# Reshaping a nanobody against MecI

A leucine on a loop of MecI, the repressor that regulates methicillin resistance in staphylococci, sat at the centre of this site, flanked by strands and helices. The binder was a 113-residue nanobody. All the structures here, and every gain, loss or neutral effect, were computed rather than measured.

Target sequence: MKLSKTEEQLMQHLWKLEKAFMKDILEQYDEPKPATTTIATLLKRMNDKGYISYATFGKSREYFPLIKKADYFSKHLNGLIKNFFNDSASQFASFFTKETNLTDAELQELKKVIDQQLKDNNK

Starting nanobody: EVQLVESGGGVVQPGGSLRLSCVASRIIVSLHAMAWYRQTPGNQRDWLATIATDGRIGYADSVKGRFTVSRDNAKNTVYLQMNSLRPEDTALYYCRDIYYDYWGQGTLVTVSS

Predicted structure:
């Protein structure tokens, strides 16, 4: 049920686009672009695996993810925190903020996210 | 601990209907993509349906039009309504929380005349 490397590449484009027709998907690829039939085959496989679905608009399909990027990678991320950061979210956050050279504005945005999460947890 | 408990399985004749329930604890079912799978002996688990956090729904081709997934936030429960059941629908049915990658223990559905 895991996505192949090429399916993951397409999935990354869909997570970015949130919803997309075939044309929108192809525009995400660098030259040379994959064939339309290759993308259609990948979309079919991903649908059969339950990672995406589509809505029909006339003869066109608008594809969308069924799972969020975070949901797809949550096991891997949690394993990384457990194995390399002593199962400590604060140690991971310290490493992340230190190593990515965040601006003051970006740090303020992170603080707002944390504050909002604390409010949501208290409800 | 996240816990998912499936129920509602049983024996039913072809053409019949069943409604499966998946009751969750220690998660809120509306905050994660929730999915139904089934498995026959010796085979991989087959995806059937997912209800995404934004409420969009996908179905496998084999069950589209016959199965409906839904969510009741007040009861913290995800349902699978199965109509027009066929002998090939006989399987162990699992509920899955996609975010935690946690599975219930399953509920057995047998479709036989």

Numbering is sequential along each chain, with no antibody scheme. At the start, the binder's W47, T50 and A52 gathered around that leucine, the target's L66, while its CDR3 residues I98 and Y99 lay against the target's I67 and D71.

## 1. T53E

The binder's T53, in CDR2, rested against the target's K68. The predicted binding call for T53E was no change, so the starting design remained the running best. Glutamate kept the K68 contact but came near the target's D71, and attraction to one may have cancelled repulsion from the other.

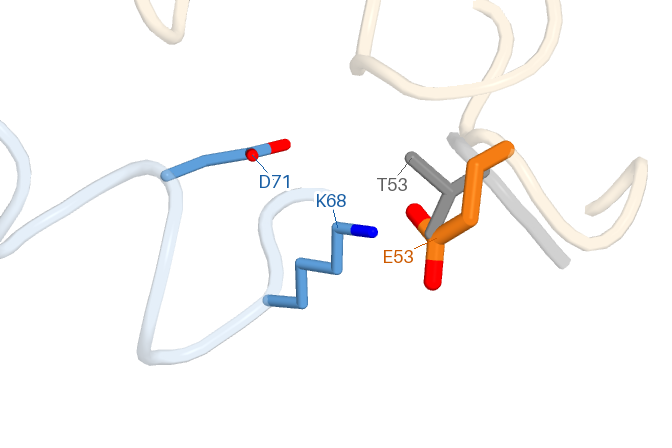
T53E beside the target's K68 and D71, with the old binder laid onto the new pose; the old side chain is gray, the new one orange and target residues blue. Throughout, dashed lines are the polar contacts of just the one model drawn; the text follows the consensus of the predictions, so the two can differ.

## 2. G58Y

The binder's G58, also in CDR2, grazed the target's S53 and L66. Under G58Y, the modelled interaction was disfavoured, and the mutation was dropped. No reliable pose emerged, though a ring may simply have been too large for a space occupied by glycine.

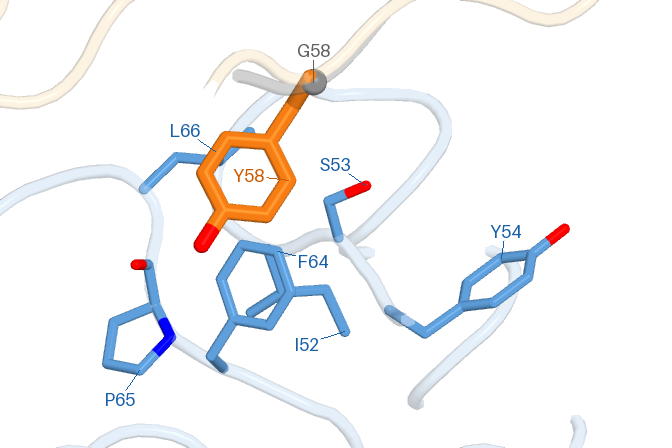
G58Y laid onto the earlier pose, with the target's S53, F64, L66 and neighbours.

## 3. Y100W

In CDR3, the binder's Y100 only brushed the target's S74. When Y100W was modelled, the complex was destabilized, and tyrosine stayed. The mutant could not be placed with confidence, leaving the cause unknown.

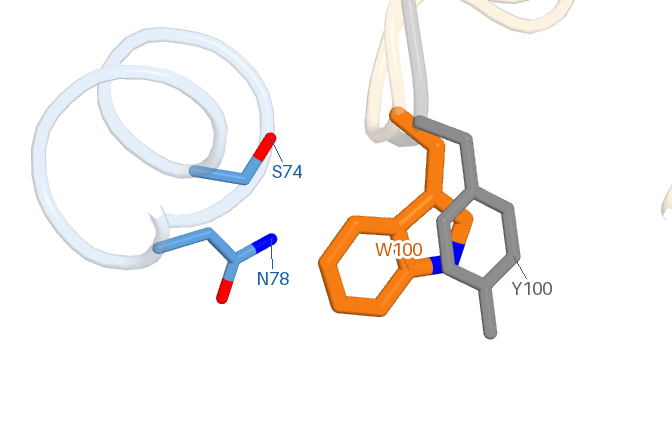
Y100W laid onto the earlier pose, with the target's S74 and N78.

## 4. A33H

The binder's A33, in CDR1, lightly touched the target's L66 and I67. With A33H in the binder, predicted affinity fell, so alanine was retained. The pose was again uncertain; a polar ring perhaps fitted poorly beside these aliphatic side chains.

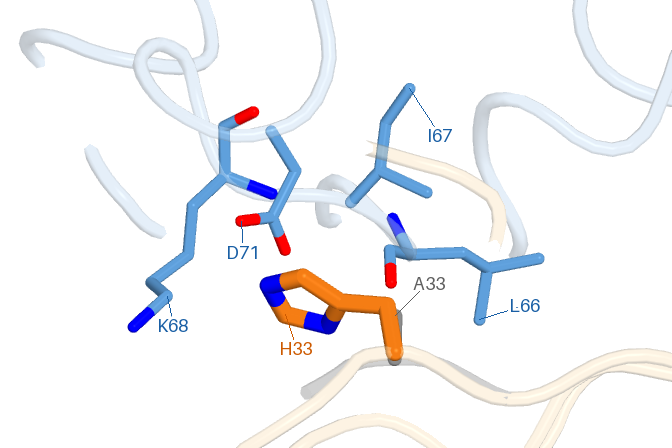
A33H laid onto the earlier pose, with the target's L66, I67, K68 and D71.

## 5. A52R

The binder's A52, in CDR2, sat against the target's L66. The interface after A52R was predicted to be less stable, and the starting design stood. There was no dependable pose to inspect, but a long, charged side chain seemed a poor substitute for a methyl group against leucine.

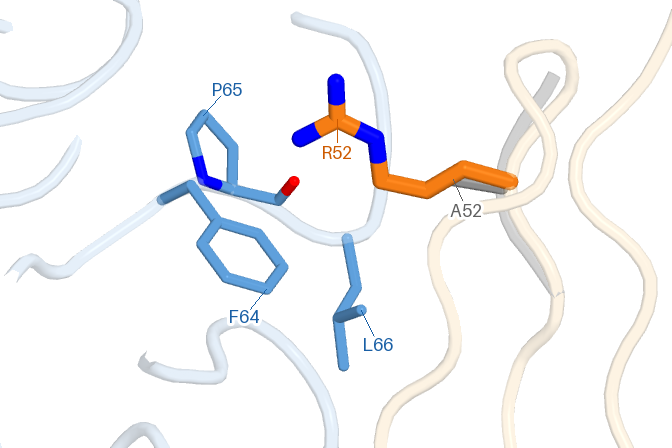
A52R laid onto the earlier pose, with the target's F64, P65 and L66.

## 6. R96Y

The binder's R96, at the base of CDR3, had no consistent partner on the target. The computed call for R96Y was a gain, making this mutant the running best. Tyrosine hydrogen-bonded to the target's K75. Removing a positive charge near that lysine may also have helped.

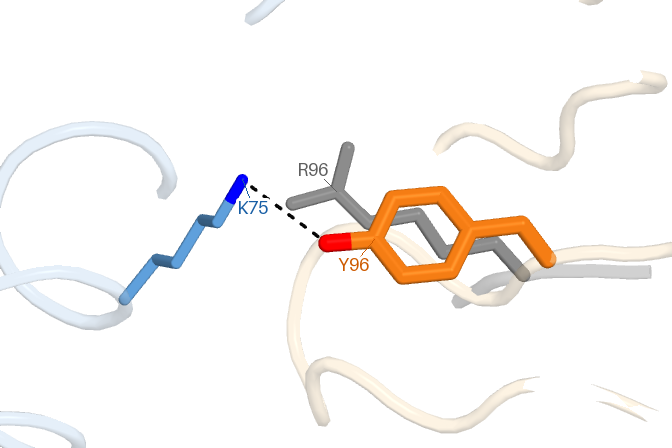
R96Y with the target's K75.

## 7. I98W

The binder's I98, in CDR3, leaned on the target's I67. Under I98W, the predicted interaction was strongly favoured, and the mutation joined R96Y in the running best. Tryptophan spread across the target's Y51, I67, D71, Y72 and K75, with a backbone hydrogen bond to K75. The broad ring probably filled a hollow between loop and helix that isoleucine had only edged into.

Nearby, the binder's Y99 gained a hydrogen bond to the target's S74, and its D101 formed a salt bridge with K75.

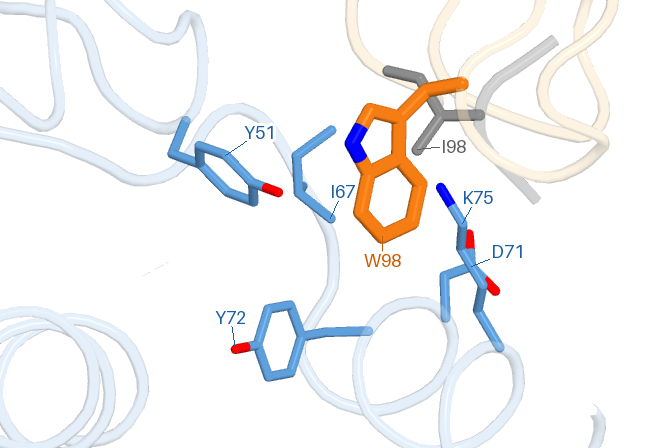
I98W with the target's Y51, I67, D71, Y72 and K75.

## 8. T53E

On this new background, the binder's T53 still lay against the target's K68. When T53E was modelled, the complex was essentially unaffected, and threonine stayed. Glutamate again touched K68 while approaching the like charge of the target's D71. A new hydrogen bond from the binder's H32 to D71 brought no evident net benefit.

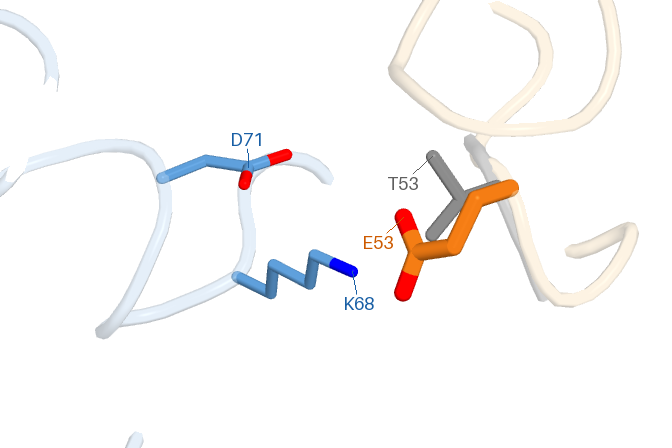
T53E with the target's K68 and D71.

## 9. I28S + D101S

The binder's I28, in CDR1, made no lasting target contact, while its D101, in CDR3, paired with the target's K75. With I28S + D101S, predicted affinity held, and neither mutation was adopted. S28 stayed clear of the target and S101 hydrogen-bonded to K75, suggesting that a small polar partner could stand in for the salt bridge, although neither change was tested alone.

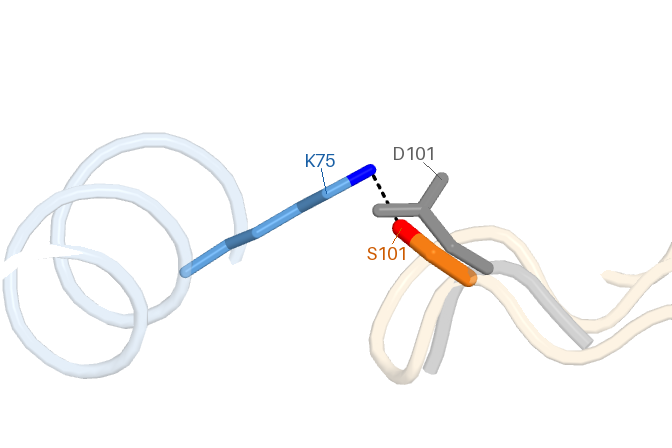
D101S with the target's K75.

## 10. Y96P + Y99D

By now the binder's Y96 only skimmed the target's K75, while its Y99 lay along D71, S74 and K75 and hydrogen-bonded to S74 and N78. The modelled interface after Y96P + Y99D was far less stable, and the pair was rejected.

P96 made no regular contact and D99 reached only K75. The binder's W98 and D101 also lost their hydrogen bond and salt bridge to that lysine. Losing the Y99 ring, distorting CDR3 with proline, or both could have been responsible.

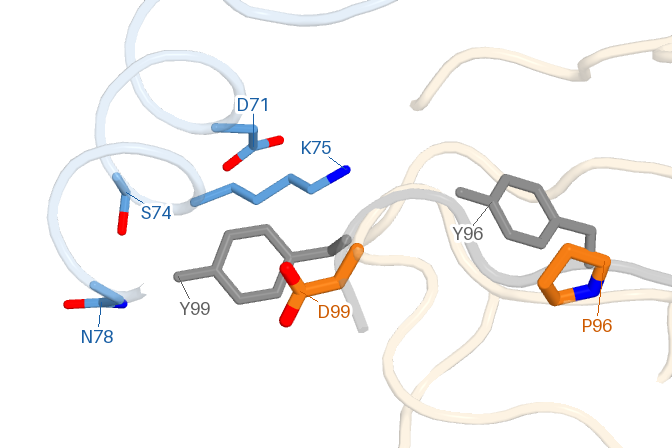
Y96P + Y99D with the target's D71, S74, K75 and N78.

## 11. I57T + Y59S

In CDR2, the binder's I57 brushed the target's S53, F64 and L66, and its Y59 brushed N47 and S53. The predicted call for I57T + Y59S was a gain, and both entered the running best.

The smaller, polar residues kept the same faint contacts. The binder's K64 traded a hydrogen bond to the target's Y54 for packing against it, and its D61 approached the like-charged target residue D48. These shifts did not explain the gain, and neither mutation could be credited alone.

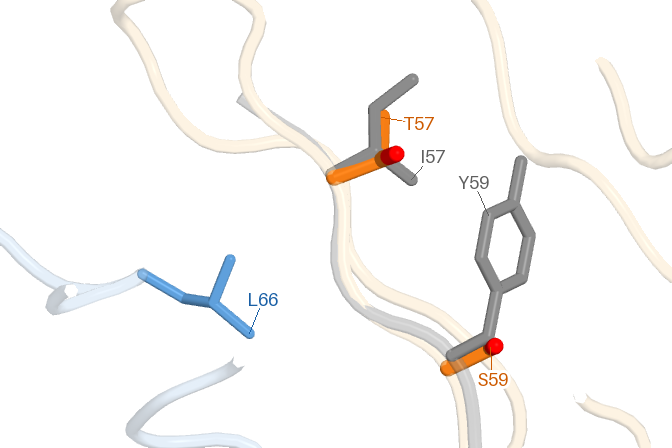
I57T + Y59S with the target's L66.

## 12. G58Y

Now between T57 and S59, the binder's G58 still grazed the target's S53 and L66. Under G58Y, the computed interaction was strongly disfavoured, and glycine stayed. Tyrosine reached the target's F64 and L66, but the pose shifted: the binder's T50 and A52 came off L66, and its R56 came off F64. The ring apparently found room only by displacing the rest of CDR2.

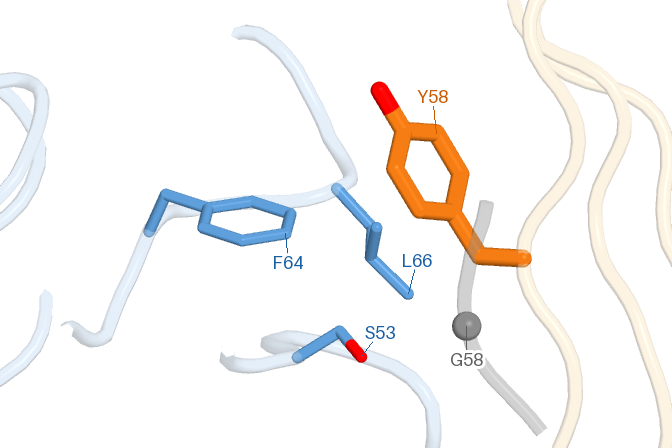
G58Y with the target's S53, F64 and L66.

## 13. G58A

G58A added just a methyl group where the binder's glycine skimmed the target's S53 and L66. When it was modelled, the complex was greatly destabilized, and the running best was unchanged. Alanine contacted L66, but the binder's W98 and Y99 lost their hydrogen bonds to the target's K75 and S74. Together with the tyrosine results, this suggested either very little room or a backbone shape that favoured glycine.

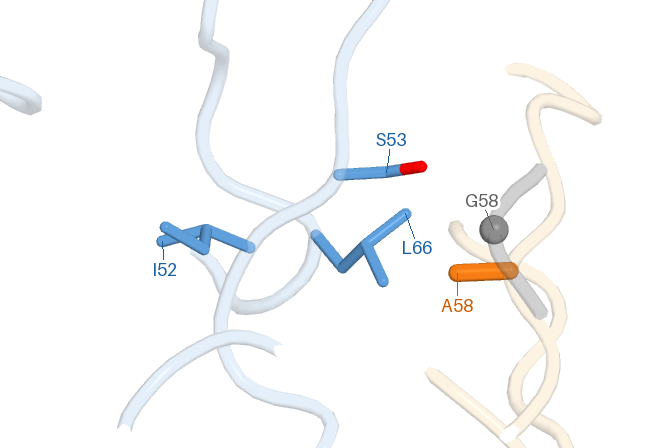
G58A with the target's I52, S53 and L66.

## 14. R56K

The binder's R56, in CDR2, lay against the target's F64. With R56K, expected affinity held, and arginine was kept. Lysine made the same contact, presumably because either long, positive side chain could lie along the aromatic ring.

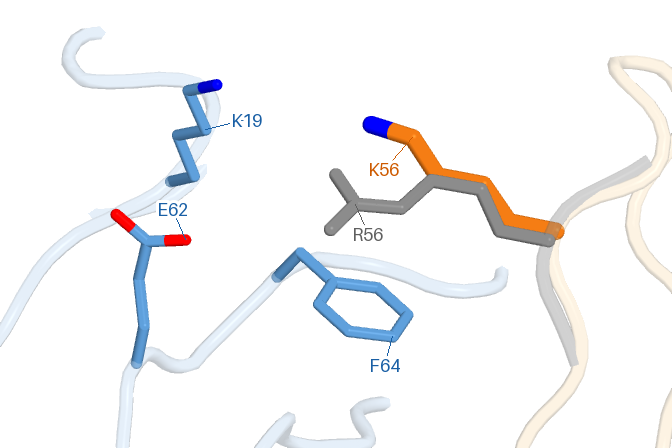
R56K with the target's K19, E62 and F64.

## 15. D101Y

The binder's D101 formed a salt bridge with the target's K75. The interface after D101Y was computed to be less stable, so aspartate stayed. Tyrosine touched K75 and hydrogen-bonded to the target's backbone at D71, S74 and K75. However, the binder's W98 lost its contacts with D71 and Y72 and its hydrogen bond to K75. Since serine had been tolerated here, crowding of the tryptophan seemed a likelier cause than loss of charge.

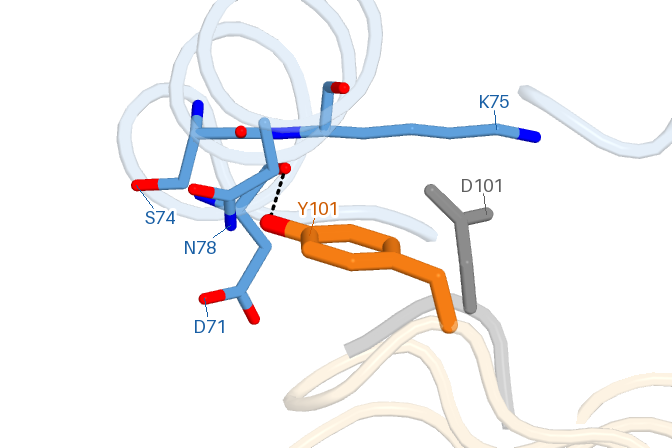
D101Y with the target's D71, S74, K75 and N78, the old binder laid onto the new pose.

## 16. W98V

The binder's W98 spanned the target's Y51, I67, D71, Y72 and K75. The predicted call for W98V was a loss, and tryptophan was retained. Valine reached only I67, as isoleucine had, and the binder's Y99 lost its hydrogen bond to the target's S74. A short, branched side chain seemed unable to fill the hollow or steady its neighbour.

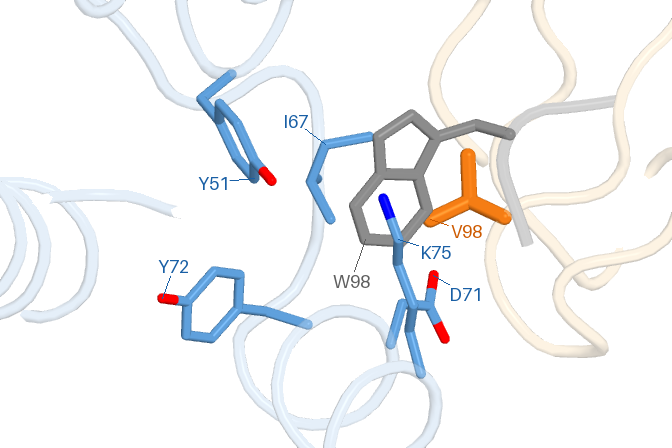
W98V with the target's Y51, I67, D71, Y72 and K75.

## 17. L31H

The binder's L31, in CDR1, made glancing contact with the target's K68 and D71. Under L31H, the modelled interaction was about the same, and leucine stayed. Histidine only brushed D71, so this position was probably too peripheral to matter much.

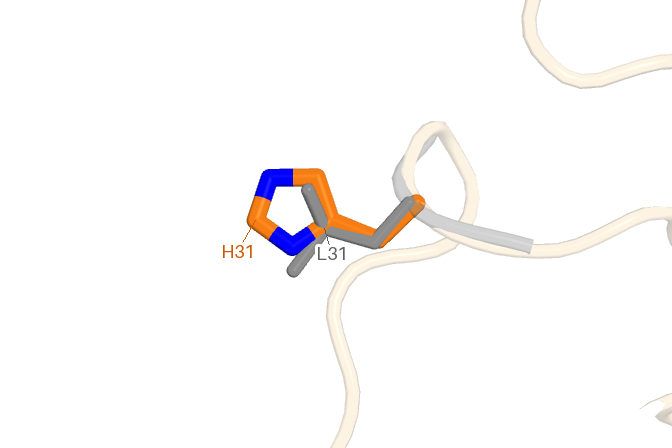
L31H, with no target residue close enough to be drawn.

## What the predictions favoured for MecI

The best design carried I57T + Y59S + R96Y + I98W. It was predicted to bind far better than the start, with moderate confidence in the modelled interface.

Final nanobody: EVQLVESGGGVVQPGGSLRLSCVASRIIVSLHAMAWYRQTPGNQRDWLATIATDGRTGSADSVKGRFTVSRDNAKNTVYLQMNSLRPEDTALYYCYDWYYDYWGQGTLVTVSS

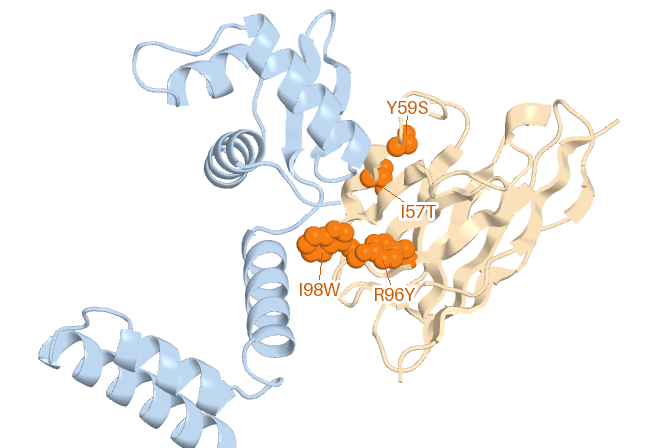
The final complex, with the target pale blue, the binder pale orange and side chains that differ from the start as orange spheres.

The predictions favoured a large aromatic at binder position 98, reaching from the target's Y51 and I67 to the helix bearing K75. Beside it they favoured tyrosine over arginine at 96 and a small polar or acidic residue at 101. The binder's Y99 hydrogen-bonded to the target's S74 and N78, though it was never changed alone.

Around the target's L66, they favoured a close fit from the binder's W47, T50 and A52, with glycine at 58 and the smaller, polar pair T57 and S59. Either arginine or lysine at binder position 56 suited the target's F64, while glutamate at 53 offered nothing.

The changes to avoid were added bulk at binder positions 33, 52, 58, 100 and 101, a short side chain at 98, and proline at 96 combined with aspartate at 99. New contacts did not improve predicted binding when they came at the cost of the grip on the target's L66 or the fit of the binder's W98.